Researcher: The target is a bacterial transcriptional activator domain-containing protein from an unclassified Limnohabitans, possibly just one domain of it: MTSLYQAMLSQAVSGQMLSMRDVSQFSAGEIRQTLADLVAANRIDLANALAAAGQSLYPESEDILAISALLAEIQQDWTTAEDMLRKLVETQGDAATPFTWRHLIRVLRCQCEPGKAMLAAQQALTQHPQDDLLREELLSLQDLVSDQLPVEASRQMH

The starting design is this 66-residue minibinder: MSLEEEIEKVIEELSGEEAIREARRLLEEFAREEPEDKEAFRKGKRLYRKYMVEEFEKEYEEDFGD

Predicted structure:
């Protein structure tokens, strides 16, 4: 398999973008692996271009959603990362893994949205009630949100 | 210590989400402080990104089963 990776590097030298037809010859899994290799090589420019093509070709693929979220996260594009991870959770449904949930929670924390992160942790625990890491996340988030709330409001909830 | 050295230490001593969180904290701290050794900062940033991808692929291999 002459890799999509080599094609992407050749494109960078020539300055011409691969066409959608060229990329469509590769599976979602092959695109995900190529994106991982491009990120590891610090070719974020090429990774962004390939991710856009992958999202167009395979909009519901877990492979594409997961790697696209990671690519957005490393660029501190928290809104895009959140969007991709929420689609991934929806696509996985009842099979959504604790890893996917923790990834979403991490991104929500980075957005300074501890309330949303806490809700996500609560949802994750309904699916994974025995997951220690998710439970630790919820407890940490409860403390964080409580530090932002007035004491009178907390007392009312006893 | 340089960002690269700090991130190498974090990756060696911690794992998973904890390592990612601490490495990101260091990256943001060094970026804010305008590092003296810009090449070491760049190498640390690349190491962080490489680690992020490696942890991602580890979890993905478990999901698909080899």
């Amino acid at each position: 398999m002459t890799s999509l990776y080599q094609a992407m590097l050749s494109q960078a030298v020539s300055g011409q973008m691969l066409s959608m037809r060229d990329v469509s010859q590769f599976s979602a899994g092959e695109i995900r692996q190529t994106l991982a290799d491009l990120v590891a090589a610090n070719r974020i420019d090429l990774a962004n271009a390939l991710a856009a093509a992958g999202q167009s070709l395979y909009p519901e693929s877990e492979d594409i959603l997961a790697i696209s979220a990671l690519l957005a996260e490393i660029q501190q594009d928290w809104t895009t990362a959140e969007d991709m991870l929420r689609k991934l959770v929806e696509t996985q449904g009842d099979a959504a893994t604790p890893f996917t949930w923790r990834h979403l929670i991490r991104v929500l924390r980075c957005q300074c949205e501890p309330g949303k992160a806490m809700l996500a942790a609560q949802q994750a625990l309904t699916q994974h009630p025995q997951d220690d890491l998710l439970r630790e996340e919820l407890l940490s988030l409860q403390d964080l949100v409580s530090d932002q709330l007035p004491v009178e409001a907390s007392r009312q909830m006893h | 210590m340089s960002l690269e050295e700090e991130i190498e230490k974090v990756i060696e001593e911690l794992s998973g989400e904890e390592a990612i969180r601490e490495a990101r904290r260091l990256l943001e701290e060094f970026a804010r402080e305008e590092p003296e050794d810009k090449e070491a900062f760049r190498k640390g940033k690349r190491l962080y990104r490489k680690y992020m991808v490696e942890e991602f692929e580890k979890e993905y291999e478990e999901d698909f089963g080899d």

Where does it sit?

Modeller: The binder's third helix lays M52, V53, F56 and Y60 across a largely hydrophobic target surface including A36, V39, A66, I67, L70, I74 and F99. Its second helix faces the target's charged E73, R102, R106 and E137. All structures and binding outcomes here come from computation, not measurement.

Researcher: What does I20V/V53F/Y60V do? The binder's I20 touches target R106, V53 touches A36 and V39, and Y60 hydrogen-bonds to target D63.

Modeller: Predicted binding is far weaker, with no reliable pose. Phenylalanine may crowd a small site, while valine cannot supply Y60's hydrogen bond, but their effects are inseparable.

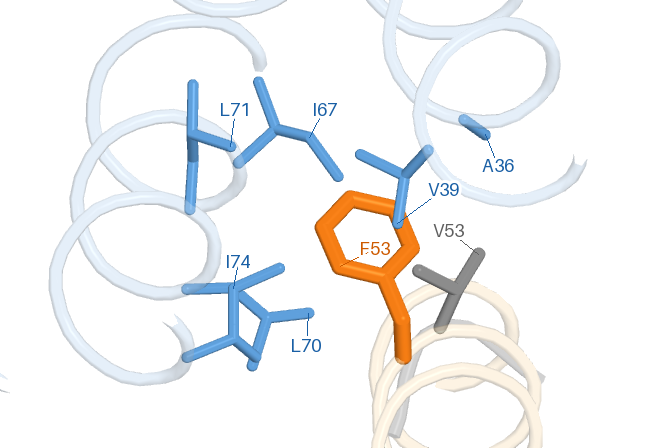
V53F near target A36, V39 and L70, with the old side chain gray, the new one orange and target residues blue. Throughout, dashed lines are the polar contacts of just the one model drawn; the text counts only contacts that most of the models share.

Researcher: And I20Y/R24M/F56Y? Besides I20's contact, R24 pairs with target E73, and F56 rests against A66, I67, L70 and F99.

Modeller: This variant has no trustworthy pose, and much weaker predicted binding. Possible causes include extra bulk at 20, a lost salt bridge, and a hydroxyl in hydrophobic surroundings.

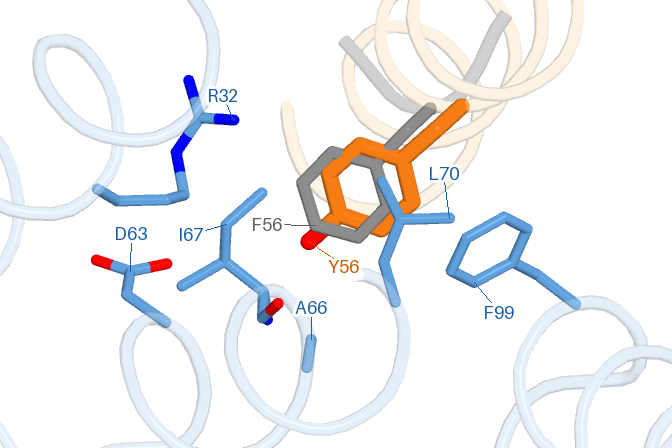
F56Y near target A66, I67, L70 and F99.

Researcher: What about R42E/R46Q? The binder's R42 has no lasting contact, and R46 touches target N42.

Modeller: Predicted binding is stronger, making this the best design so far. E42 stays clear and Q46 still touches N42, so contacts don't explain the gain.

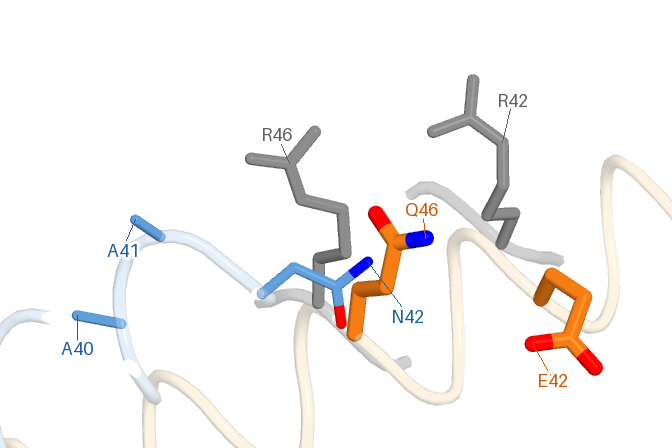
R42E/R46Q near target A40, A41 and N42.

Researcher: Next is R21T/E59I/D63H. R21 and E59 form salt bridges with target E137 and R102, and the binder's D63 hydrogen-bonds to T97.

Modeller: Binding is predicted to be far weaker. The binder shifts, bringing I59 against target L70 and H63 into a hydrogen bond with H103. Both salt bridges disappear, as does binder E17's with R106, probably outweighing the new contacts.

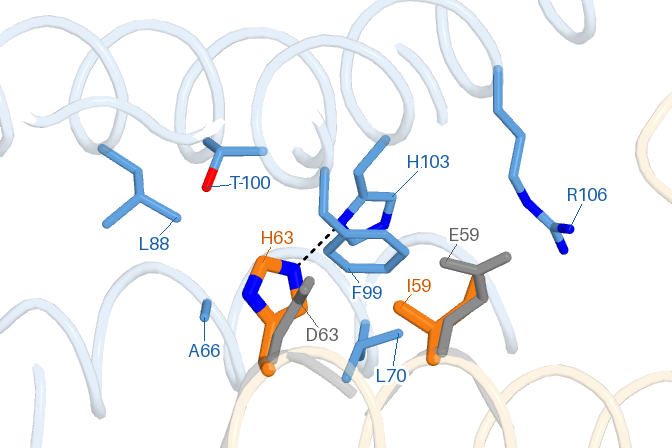
E59I/D63H near target L70, F99 and H103, with the old binder overlaid on the new pose.

Researcher: How does Q46N/E59T/F64Y fare? Q46 touches target N42, E59 meets F99 and R102, and F64 grazes E62 and Q92.

Modeller: Predicted binding is essentially unchanged, so it isn't kept. Y64 gains a hydrogen bond to target Q92, perhaps offsetting the loss of E59's salt bridge and binder D63's bond to T97.

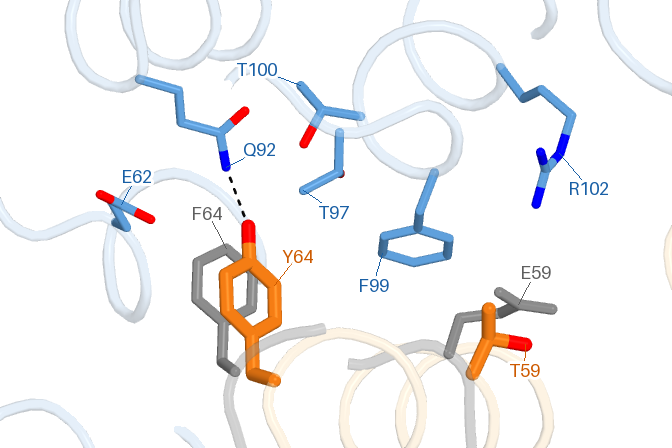
E59T/F64Y near target Q92, F99 and R102.

Researcher: And I20K/K50R/Y60F? I20 lies against target R106, K50 against A40, and Y60 against R32, D63 and A66.

Modeller: Predicted binding becomes much weaker, and no dependable pose emerges. Lysine may repel R106, and phenylalanine lacks the hydroxyl that bonds to target D63.

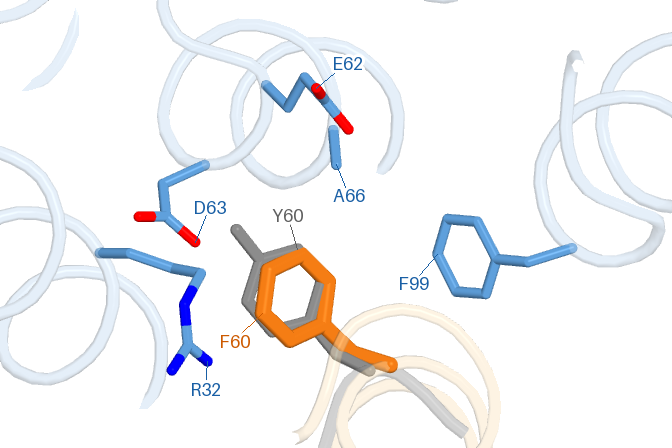
Y60F near target R32, D63 and A66.

Researcher: What of R24L/E59L? R24 currently touches target W78 and C110, while E59 pairs with R102.

Modeller: The prediction is far weaker binding. The leucines retain packing on W78 and F99, but salt bridges to R102 and, from binder E17, to R106 vanish. Hydrophobic contact apparently compensates poorly beside these arginines.

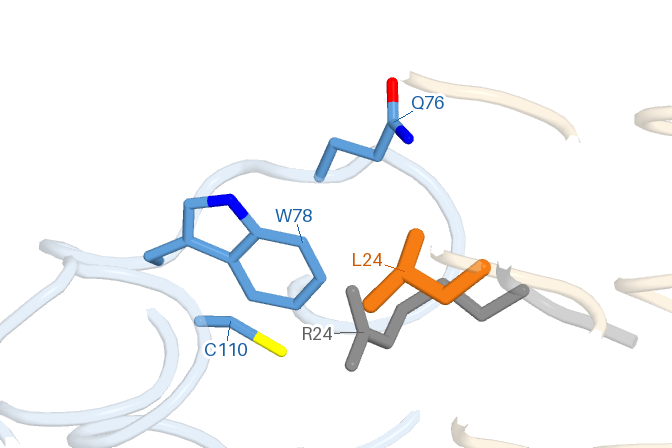
R24L near target Q76, W78 and C110.

Researcher: Then E17N/R21D/E59N? E17 pairs with target R106 but sits near negative E137. R21 pairs with E137 but sits near positive R109. E59 pairs with R102.

Modeller: Stronger predicted binding makes this the best design so far. N17 hydrogen-bonds to target R106, E137 and the R102 backbone, N59 bonds to R102, and D21 lies near R109. The combination likely relieves repulsion, and an amide, both donating and accepting hydrogen bonds, suits mixed charges.

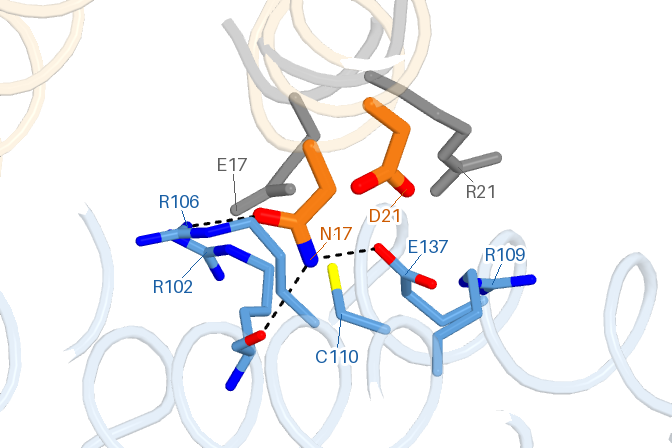
E17N/R21D near target R102, R106, R109 and E137.

Researcher: What happens with E18K/E57N/F64M? E18 has no steady partner, E57 bonds to target Q33 near negative D37, and F64 touches Q92 and T97.

Modeller: Predicted binding is stronger, and all three substitutions carry forward. K18 forms a salt bridge with target E136, N57 removes the charge near D37, and flexible M64 reaches L88. Any of these could contribute.

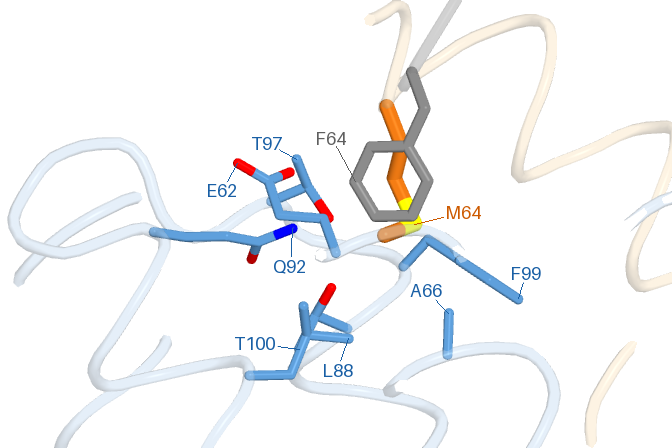
F64M near target L88, Q92 and T97.

Researcher: And K18S/R49I/F56R? K18 pairs with target E136, R49 hydrogen-bonds to N42, and F56 occupies the patch around L70.

Modeller: No convincing pose remains, and predicted binding is far weaker. Putting arginine's charge into that hydrophobic patch is the likeliest cause.

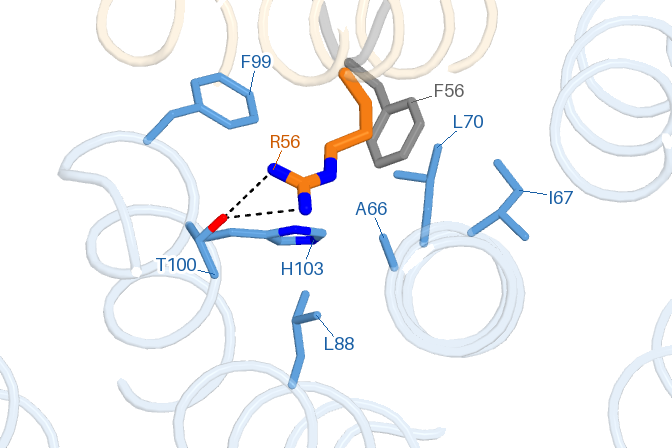
F56R near target I67, L70 and F99.

Researcher: What about Y48L/R49I? Y48 makes no regular contact, while R49 touches target I44 and I74 as well as N42.

Modeller: Predicted binding holds level, so the best design so far stands. L48 stays clear, and I49 trades the hydrogen bond for packing on target V39 and I74. R49I alone therefore seems unlikely to explain the previous variant.

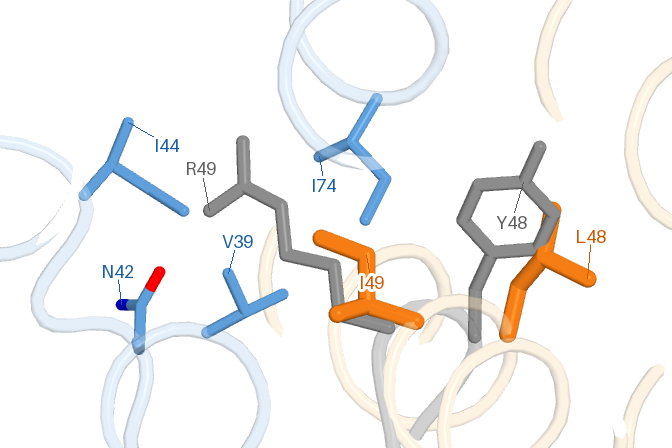
Y48L/R49I near target V39, N42 and I74.

Researcher: Next, N59L/Y60R/D66R? N59 bonds to target R102, Y60 bonds to target D63, and D66 sits near that same aspartate.

Modeller: Weaker binding is predicted. R66 gains a salt bridge with target E62, but L59 and R60 lose their predecessors' hydrogen bonds, which probably matter more.

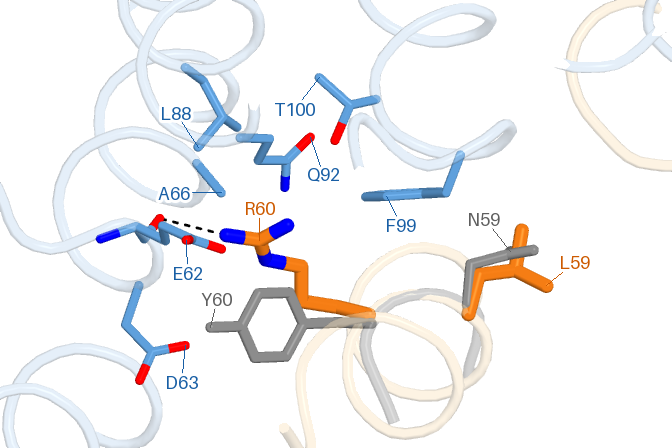
N59L/Y60R near target D63, A66 and F99.

Researcher: And K18V/Q46R, where K18 pairs with target E136 and Q46 touches N42?

Modeller: Predicted binding barely moves, and neither is retained. V18 loses contact, while R46 still touches N42. The E136 salt bridge seems dispensable, as does glutamine at 46.

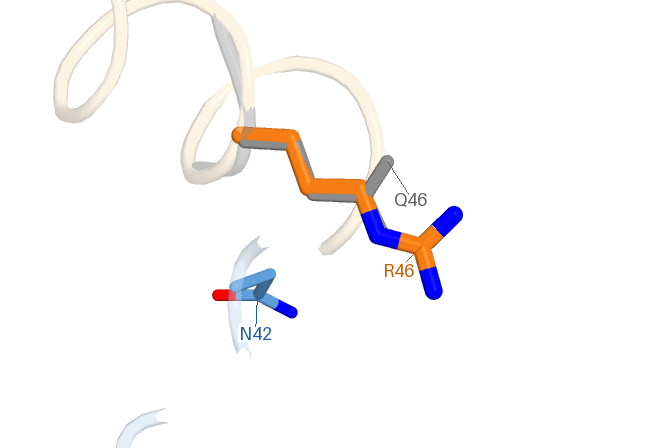
Q46R beside target N42.

Researcher: What does E42F/D63E do? The binder's E42 brushes target N42, and its D63 touches T97 and F99.

Modeller: Predicted binding is similar, so nothing carries forward. F42 remains peripheral. The longer E63 hydrogen-bonds to target T97 and the F99 backbone without evident benefit, perhaps because water competes for those groups.

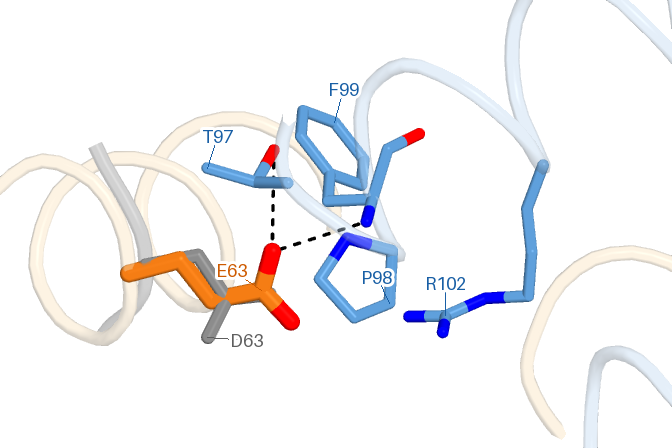
D63E near target T97 and F99.

Researcher: How about N17H/M52V/D66G? N17 links target R102, R106 and E137, M52 spans L70, E73 and I74, and D66 lies near target D63.

Modeller: Predicted binding is weaker. H17 keeps only the R106 hydrogen bond, the shorter V52 misses E73, and binder D21 loses its salt bridge with R109. These losses plausibly outweigh any repulsion relieved by G66.

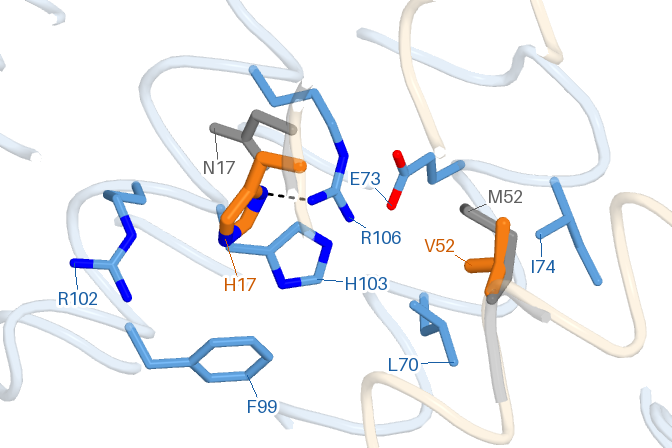
N17H/M52V near target L70, I74, R102 and R106.

Researcher: And R24Y/Q46H? R24 pairs with target E73 and touches W78, though near positive R106. Q46 touches N42.

Modeller: The prediction shows about equal binding, so these aren't adopted. Y24 rests on target Q76 and W78, and H46 bonds to the A40 backbone. New contacts and reduced repulsion may balance the lost salt bridge.

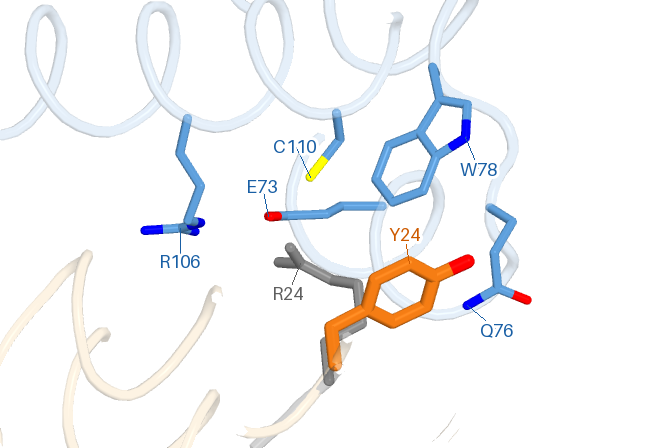
R24Y near target E73, Q76 and W78.

Researcher: Which design is best overall?

Modeller: The one carrying E17N/E18K/R21D/R42E/R46Q/E57N/E59N/F64M, with a confidently modelled interface and far stronger predicted binding than the start: MSLEEEIEKVIEELSGNKAIDEARRLLEEFAREEPEDKEAFEKGKQLYRKYMVEEFNKNYEEDMGD

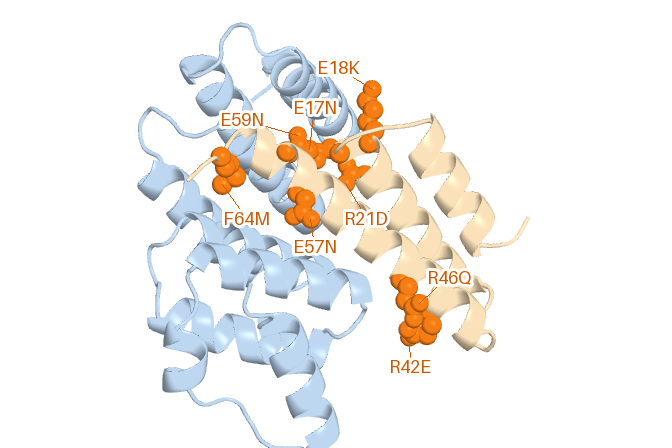
The final complex, target pale blue and binder pale orange, with changed side chains as orange spheres.

Researcher: What does this target want from a binder?

Modeller: The predictions favor keeping the binder's packing residues: I20, M52, a small V53, aromatic F56, and Y60 with its hydroxyl toward target D63. Around the target's R102, R106, R109 and E137, they favor short polar side chains, namely N17, D21 and N59. Binder positions 18, 42, 46, 48 and 49 look tolerant, and 24 accepts arginine or tyrosine.

They disfavor charge or added polarity at 56, replacing I20 or Y60, and leucine or isoleucine at 59. Those substitutions all came alongside others, so each individual preference remains an inference.